# Designing a minibinder for a Mycena metata hydrophobic surface binding protein

The target is the hydrophobic surface binding protein A-domain-containing protein from Mycena metata.

Target sequence: MVQLPTLSLLSLSLSFLFARGYSISFKRSAVQLETDISTVAAEISSLDTQVTAFPATGGSLLQVLATHTAITNLEGGITTATTDLVAAGPLDEVNATAIVTALQDLVPVFLDALNKLSIKEPSVAAASSAGKALFLSDLKNLKAATDLFLEDLAAAVPPDLQEEVREIQEELDGGFGTAITAYS

Starting binder sequence: MTYLQRRGKSLIAQVTALVRAGASDEQKEAMKNKLRAARKMVKDNAEFFEENDANKFLLTLETMIQALDAS

In silico complex, binder last:
Amino acid sequence: MVQLPTLSLLSLSLSFLFARGYSISFKRSAVQLETDISTVAAEISSLDTQVTAFPATGGSLLQVLATHTAITNLEGGITTATTDLVAAGPLDEVNATAIVTALQDLVPVFLDALNKLSIKEPSVAAASSAGKALFLSDLKNLKAATDLFLEDLAAAVPPDLQEEVREIQEELDGGFGTAITAYS
Amino acid sequence: MTYLQRRGKSLIAQVTALVRAGASDEQKEAMKNKLRAARKMVKDNAEFFEENDANKFLLTLETMIQALDAS
């Protein structure tokens, strides 16, 4: 019996290997998440640039199509960020602070794009009723993707950052509400 | 990105290029036929697509046809 506690040692070794594998996977996913947030920030800036250039009167059908592309790209970037956030699991204080700070910095640009899109609804509708309907669908999908990401982020950050994430979501939901109402 | 999202993006790039280049009526009609074929494929195979994704793609196709008509 003494020379055959081998099952106990194998169980301990497997537990140790599992814990080490989890730690390595967490680090890679957090680095990927930071890259995804940089992509989302660039896509928000691209959308804001596109909507800023959109004329208040006399919008073109090519500008409608380009704006739709920008919204769809941003939705895709947010969806990728959500996938990688879930894979990362709980975030430590350093990583969570970096992500929340980056998101706080993009909120004004995101709100600017949403507000300008709202103001420019008459120009979009005059160019194409199909384009207006397309933007409404795009905005609803973008809001749903944004809400899902921020809900998962709030669950992943340490308790001291949960209110900051909730505040980001409230501000963005205000901007989405205005734009969706305008295109309804 | 879904298949329809990727296809839509590719078609927008093609339509944009034709309009900016001042494509001939023949080239624009050929592109409109391609867009009409894509519309038929989605409508005939609707059970293979998520409803919201298909509806957005169909709206995108309509907008592209309008852009070619207006060019």
């Amino acid at each position: 019996m003494v020379q055959l506690p081998t099952l106990s040692l194998l169980s301990l070794s497997l537990s140790f290997l599992f814990a080490r594998g989890y730690s390595i996977s967490f680090k890679r996913s957090a680095v990927q998440l930071e890259t995804d947030i940089s992509t989302v920030a660039a896509e928000i800036s691209s959308l804001d640039t596109q909507v800023t250039a959109f004329p208040a009167t006399g919008g073109s059908l090519l500008q409608v199509l380009a704006t739709h592309t920008a919204i769809t790209n941003l939705e895709g970037g947010i969806t990728t960020a959500t996938t990688d956030l879930v894979a990362a699991g709980p975030l430590d204080e350093v990583n969570a602070t970096a992500i929340v700070t980056a998101l706080q910095d993009l909120v004004p640009v995101f709100l600017d794009a949403l507000n300008k899109l709202s103001i420019k609804e008459p120009s979009v509708a005059a160019a194409s009723s199909a384009g207006k309907a397309l933007f409404l669908s795009d905005l609803k999908n973008l809001k749903a993707a944004t809400d899902l990401f921020l809900e998962d982020l709030a669950a992943a950050v340490p308790p001291d950052l949960q209110e900051e994430v909730r505040e980001i979501q409230e501000e963005l939901d205000g901007g989405f509400g205005t734009a969706i109402t305008a295109y309804s | 990105m879904t298949y329809l999202q990727r296809r839509g993006k590719s078609l927008i790039a093609q339509v944009t290029a034709l309009v900016r280049a001042g494509a001939s009526d023949e080239q624009k009609e050929a592109m409109k036929n391609k867009l009409r074929a894509a519309r038929k494929m989605v409508k005939d195979n609707a059970e293979f697509f998520e409803e919201n994704d298909a509806n957005k793609f169909l709206l995108t196709l309509e907008t592209m046809i309008q852009a070619l008509d207006a060019s």

Every structure and outcome here is a computer prediction, and none has been confirmed by experiment.

## Binder positions 19 and 59

The first mutant combines Q5H, V19A and L59I, and it comes out far behind the starting design in the prediction. On the binder's first helix, H5 gains a hydrogen bond to target T72, and A19 still rests on target L62. On the third helix, L59 lies against the target's A130, A133 and L134, whereas I59 no longer reaches A133. Binder residues N52, E62 and Q66 also lose contacts. Any of the three replacements could be responsible. The starting design remains the template, the best design so far and the basis for the next mutant.

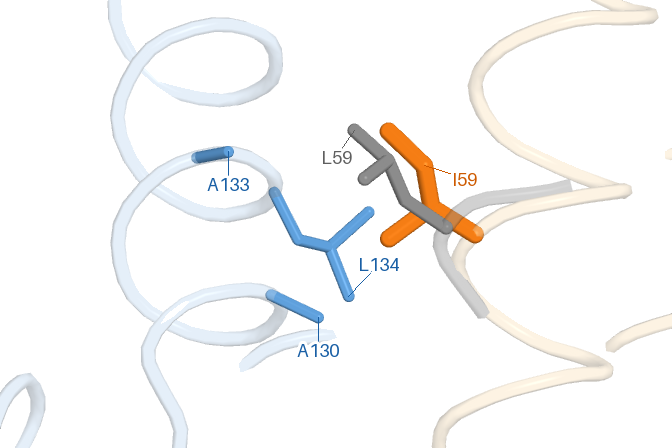
L59I beside target A130, A133 and L134, with the old side chain in gray, the new one in orange and the target's residues in blue. Here and below, any dashes link polar atoms that lie close in one sampled model; some don't hold up in repeat predictions, and the text doesn't count them.

V19I alone leaves predicted affinity about level. Isoleucine meets target L62 just as valine does, and its extra carbon finds no new partner. The template keeps valine.

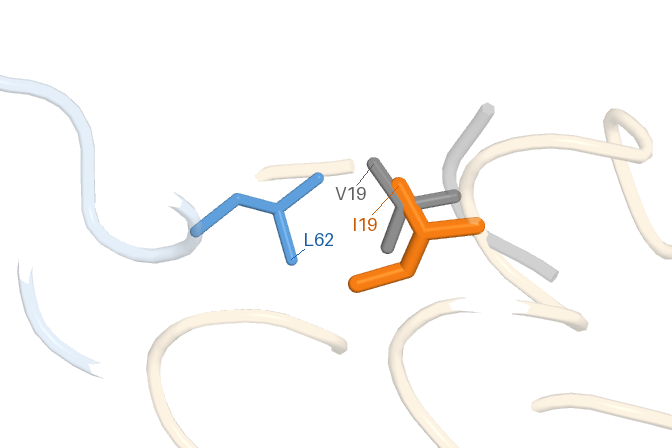
V19I next to target L62.

With L59Q, predicted affinity falls sharply. Glutamine still touches target A133 and L134, and even hydrogen-bonds to the backbone of L134, but it lets go of A130. Binder Q66 also slips off target L61. A polar amide is probably a poor trade for leucine on a patch made of alanine and leucine, even with a hydrogen bond in return.

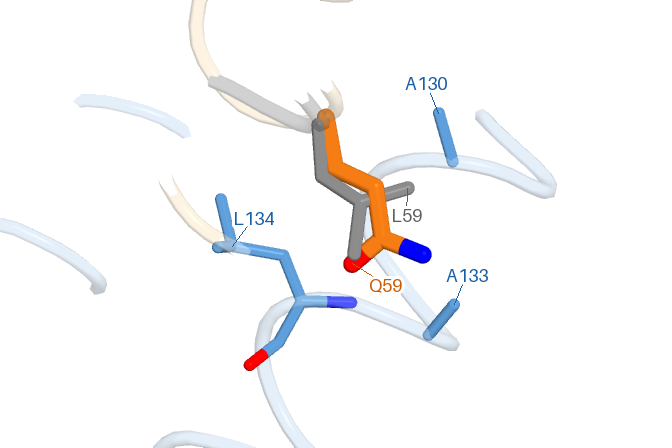
L59Q with target A130, A133 and L134.

L59F is predicted to impair binding severely. Phenylalanine is hydrophobic and touches the same target residues as leucine, A130, A133 and L134, so the contacts do not explain the loss. Taken with the glutamine result, it suggests that this spot depends on leucine's shape as well as its nonpolar character. L59 stays.

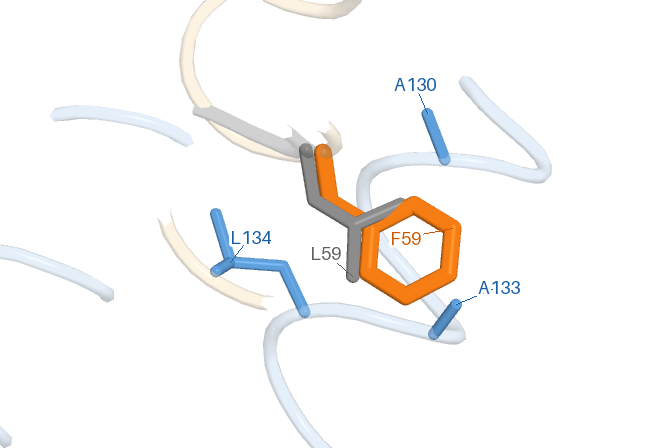
L59F against target A130, A133 and L134.

## Around target L61 and S128

Q66E, near the end of the binder's third helix, makes no real difference to the prediction. Like glutamine, glutamate leans on target L61 and hydrogen-bonds to S128 in a target loop. Either side chain can accept a hydrogen bond from serine, which may be why the added charge matters so little. The template is unchanged.

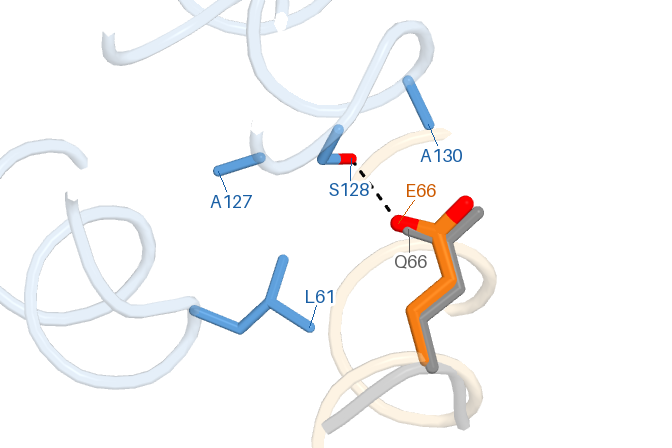
Q66E among target L61, A127, S128 and A130.

Next door, A67V comes out far behind in the prediction. The binder's alanine only grazes target L61, L62 and L65, while valine presses against them all, and farther away binder N52 loses its hydrogen bond to target N141. More hydrophobic contact would normally look attractive. But valine branches close to the backbone and is less at home in a helix, so it may crowd a place where the two proteins need to sit close.

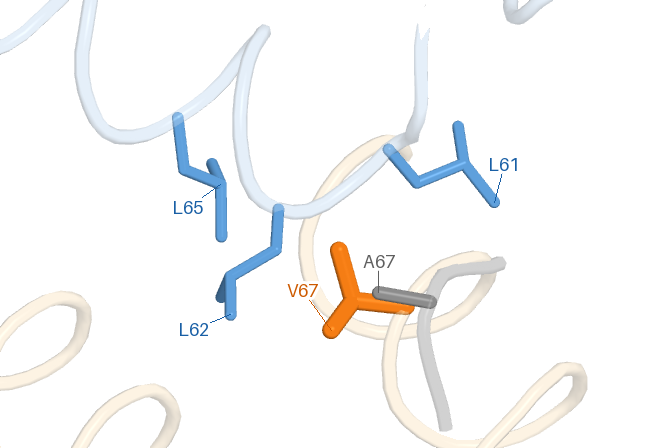
A67V facing target L61, L62 and L65.

## From target A130 to N141

K9Y, L59Y and T63E together send predicted affinity steeply down. In the template, binder K9 hydrogen-bonds to target N73, L59 covers the patch around target A133, and T63 sits on target L65. The mutant cannot be placed reliably on the target, so its contacts are unknown. An aromatic ring at 59 has already fared poorly, and a charge near L65 could be costly, but neither is tested separately here.

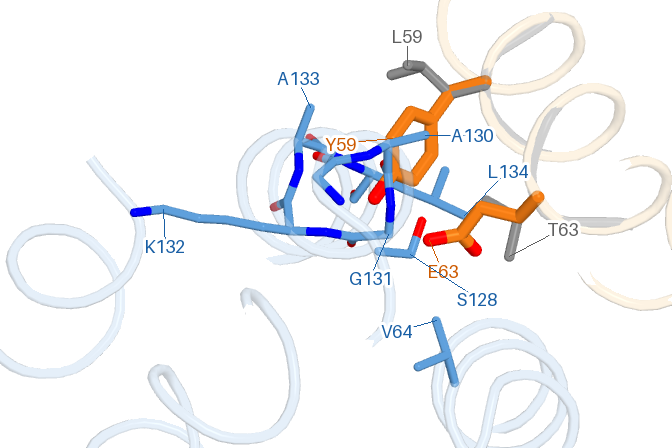
T63E and L59Y, with the mutant laid onto the earlier design's pose, near target V64 and the stretch from S128 to L134.

K56R is predicted to improve binding. This lysine on the binder's third helix forms salt bridges with target E75 and D138 and lies along L134, S137 and D138. Arginine keeps all of that and extends to target N141. Binder N52 gives up its hydrogen bond to N141, while binder T60 gains one to target H68. Arginine's broad, flat charged group plausibly suits a site with acidic partners on two different helices. This mutant becomes the template.

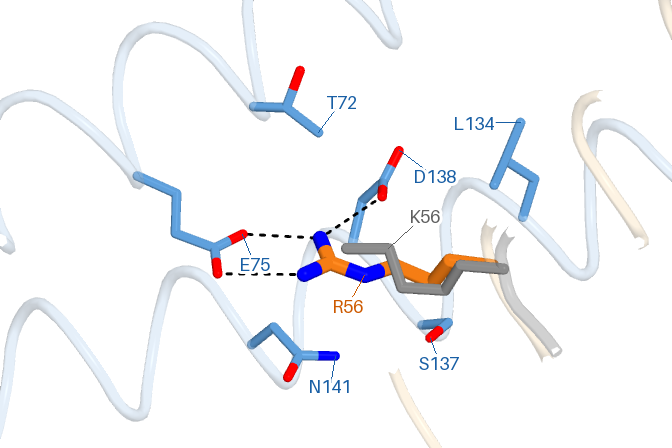
K56R surrounded by target T72, E75, L134, S137, D138 and N141.

One helical turn away, N52Q neither helps nor hurts in the prediction. With R56 in place, binder N52 only brushes target S137 and N141, and the longer glutamine only brushes N141. R56 picks up a contact with target H68, to no evident benefit. Position 52 seems peripheral in this template, and asparagine stays.

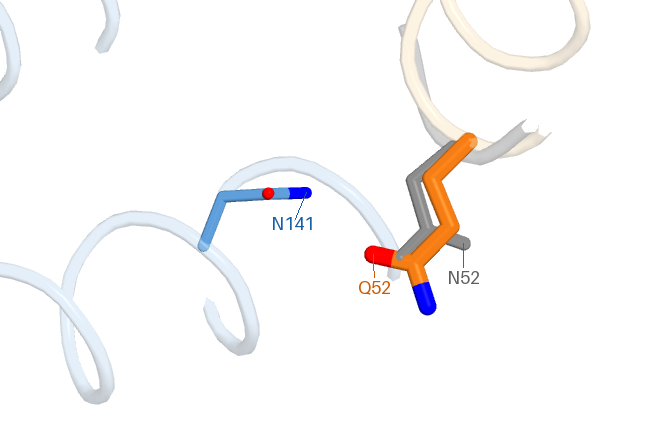
N52Q near target N141.

## Along the target helix from L61 to E75

The mutant carrying I12W, T16I and T60N lands far behind the template in the prediction. Before the change, binder I12 rests on target L65, T16 is only just within reach of target L62, and T60 hydrogen-bonds to target H68. Afterward there is no trustworthy arrangement of the complex to inspect. Tryptophan may be too bulky at 12, or asparagine may fail to stand in for threonine at 60, but this mutant cannot distinguish the causes.

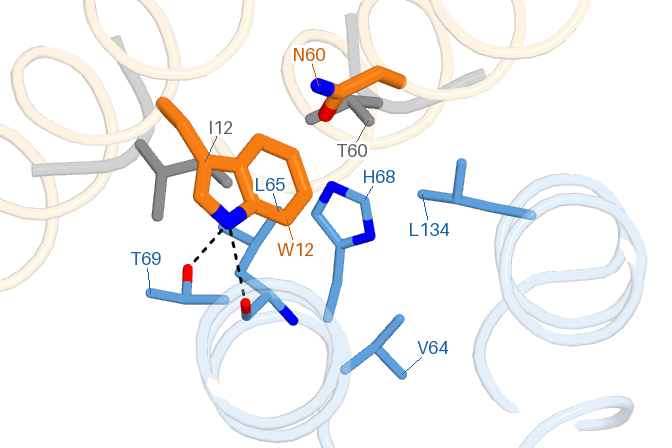
I12W and T60N with target V64, L65, H68, T69 and L134.

Predicted affinity falls with T63N. The binder's threonine touches target L65. Asparagine keeps that contact, reaches target A130, and hydrogen-bonds to S128 and to the backbone of A130 and G131, while binder Q66 comes off target L61. A polar group has to shed water to enter an interface, and in these largely hydrophobic surroundings the new bonds may not repay that cost.

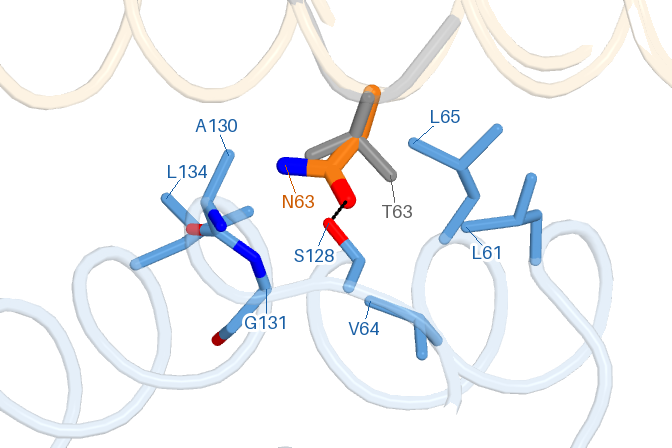
T63N amid target L61, V64, L65, S128, A130, G131 and L134.

K9I, E62Q and T63I arrive together, and the mutant comes out ahead in the prediction. Where binder T63 met only target L65, I63 spans L61, V64, L65, A130 and L134, linking the nonpolar faces of two target helices. Binder Q62 stays on target A130, as glutamate did, though Q66 leaves target L61. On the binder's first helix, I9 gives up lysine's hydrogen bond to target N73, keeps the contact with T69 and adds T72. Binder M1 and Q5 also settle against T72, and Q5 hydrogen-bonds to target E75.

The hydrophobic fit of I63 is an appealing explanation, but the first helix changes its contacts too, so the credit belongs to the set. All three replacements join R56 in the new template.

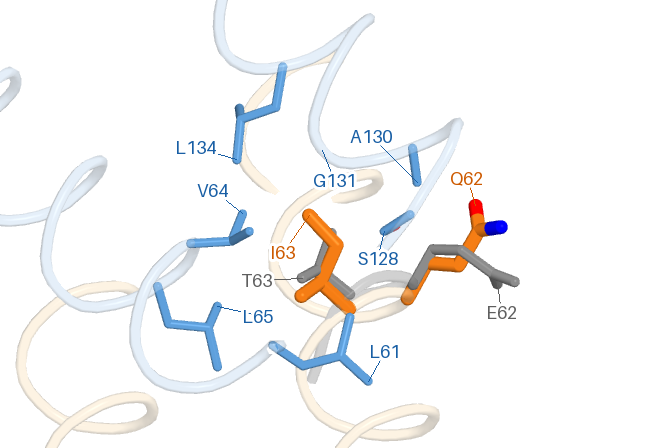
T63I and E62Q with target L61, V64, L65, S128, A130, G131 and L134.

Q5Y, T60Q and I63N are jointly predicted to impair binding heavily. They replace the binder residues that hydrogen-bond to target E75 and H68, along with the isoleucine between the target's helices. The modelled complex is too uncertain to show what takes the place of those contacts. Asparagine at 63 was already unfavorable on its own, which makes it a suspect, though the other two may contribute.

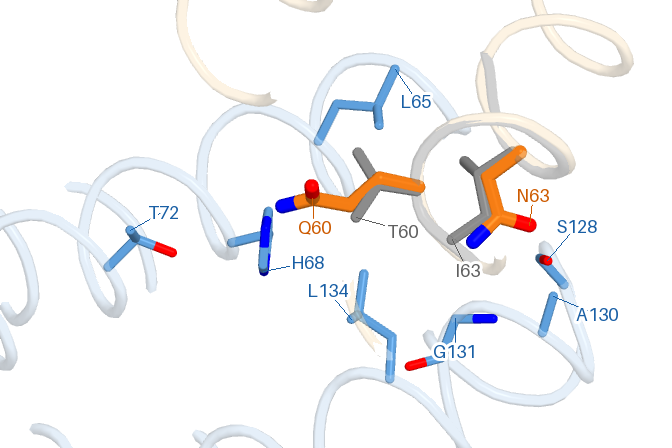
I63N and T60Q, with the mutant laid onto the earlier design's pose, beside target L65, H68, T72, S128, A130, G131 and L134.

## The ends of the binder's helices

R20M, Q66N and A70V leave the prediction essentially where it was. Binder M20 makes fuller contact with target L62 than arginine did. The shorter N66 loses the hydrogen bond to target S128 and only skims L61, and V70 stays as marginal to L61 as alanine was. Binder Q62 also drifts off target A130. These positions may matter little, or gains and losses may cancel. None of the replacements is kept.

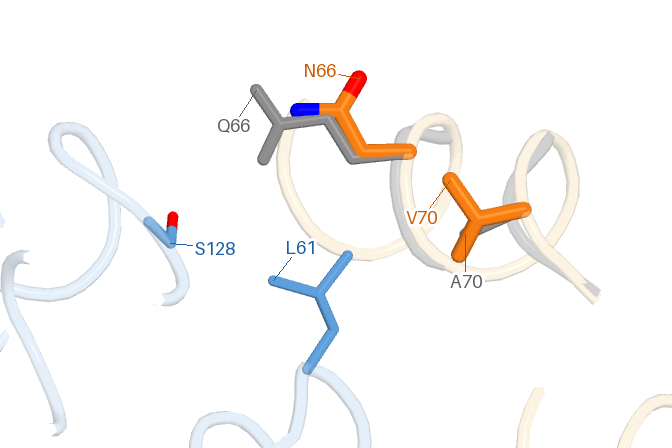
Q66N and A70V near target L61 and S128.

## Across the two target helices

For I12N, R56H and Q62Y combined, predicted affinity drops a long way. Binder N12 stays against target L65 and hydrogen-bonds to its backbone and to T69, but it puts a polar group where isoleucine offered a hydrophobic one. H56 touches target H68, L134, S137 and D138 and hydrogen-bonds to D138, yet the salt bridges to E75 and D138 are gone, as is the contact with N141. Y62 remains on target A130, and binder I63 loses target L61. Swapping arginine for a shorter, mostly uncharged histidine is a likely cost, although its share cannot be separated out.

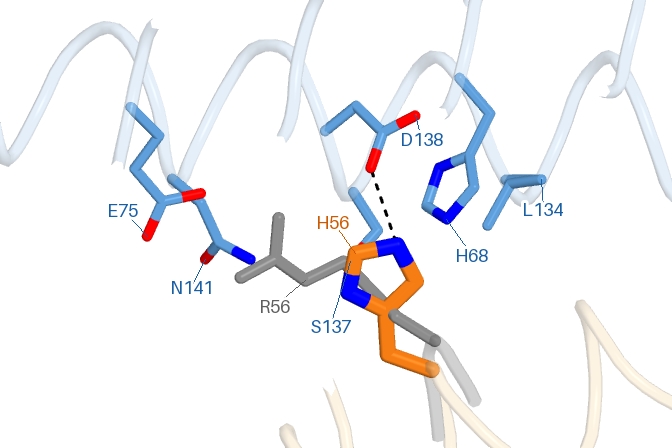
R56H with target H68, E75, L134, S137, D138 and N141.

I63W by itself comes out far behind in the prediction. Tryptophan touches every target residue that isoleucine does and adds S128 and G131, while binder Q62 loses target A130. The large, rigid ring probably overfills the space. Along with the asparagine result, this points to a site that prefers a nonpolar side chain of moderate size.

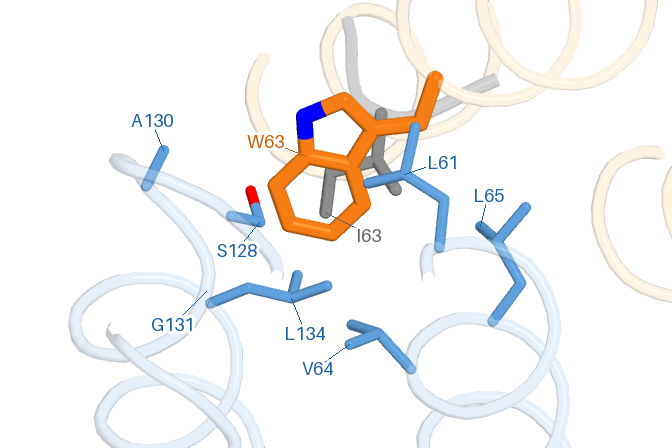
I63W among target L61, V64, L65, S128, A130, G131 and L134.

Q66E, now made in the template that carries I63, again leaves predicted affinity about the same. Glutamate preserves the hydrogen bond to target S128, so the position appears indifferent to this charge in both settings. The template keeps glutamine.

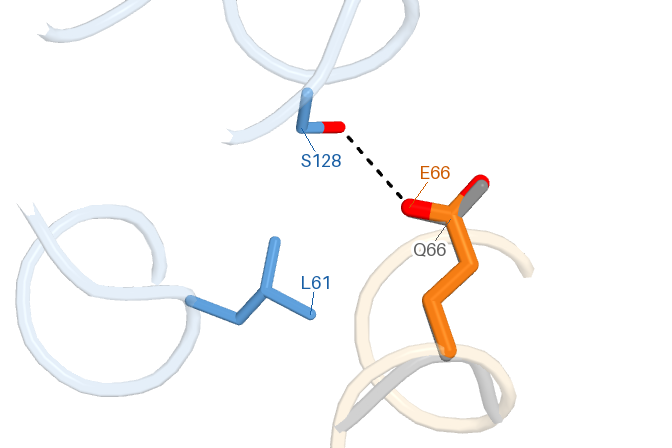
Q66E beside target L61 and S128.

## What the target wants from a binder

The best design overall carries K9I, K56R, E62Q and T63I. It comes out far ahead of the starting design in the prediction, and its interface is modelled with confidence.

Final binder sequence: MTYLQRRGISLIAQVTALVRAGASDEQKEAMKNKLRAARKMVKDNAEFFEENDANRFLLTLQIMIQALDAS

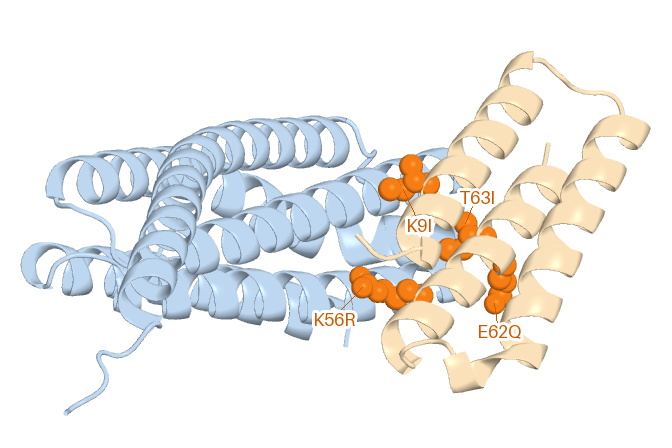
The whole final complex, with the target in pale blue, the binder in pale orange and the side chains that differ from the start as orange spheres.

The predictions favor a closely fitted hydrophobic center, supplied mainly by the binder's third helix. Leucine at 59 covers target A130, A133 and L134. Isoleucine at 63, which arrived with I9 and Q62, bridges from target L61, V64 and L65 to A130 and L134. Binder I12 and M64 add to the cover on L65, and a small alanine is preferred to valine at 67.

Beside that center, they favor a long, positively charged side chain at 56, with arginine ahead of lysine, to pair with target E75 and D138. In the best design, binder T60 hydrogen-bonds to target H68, while the first helix lays I9 on target T69 and T72 and links Q5 to E75. The edges look more forgiving, accepting valine or isoleucine at 19, asparagine or glutamine at 52, and glutamine or glutamate at 66.

The predictions argue against polar amides and large aromatic rings at 59 and 63, and against valine's added bulk at 67. At these positions, extra hydrogen bonds or contacts do not appear to make up for a side chain of the wrong size or polarity.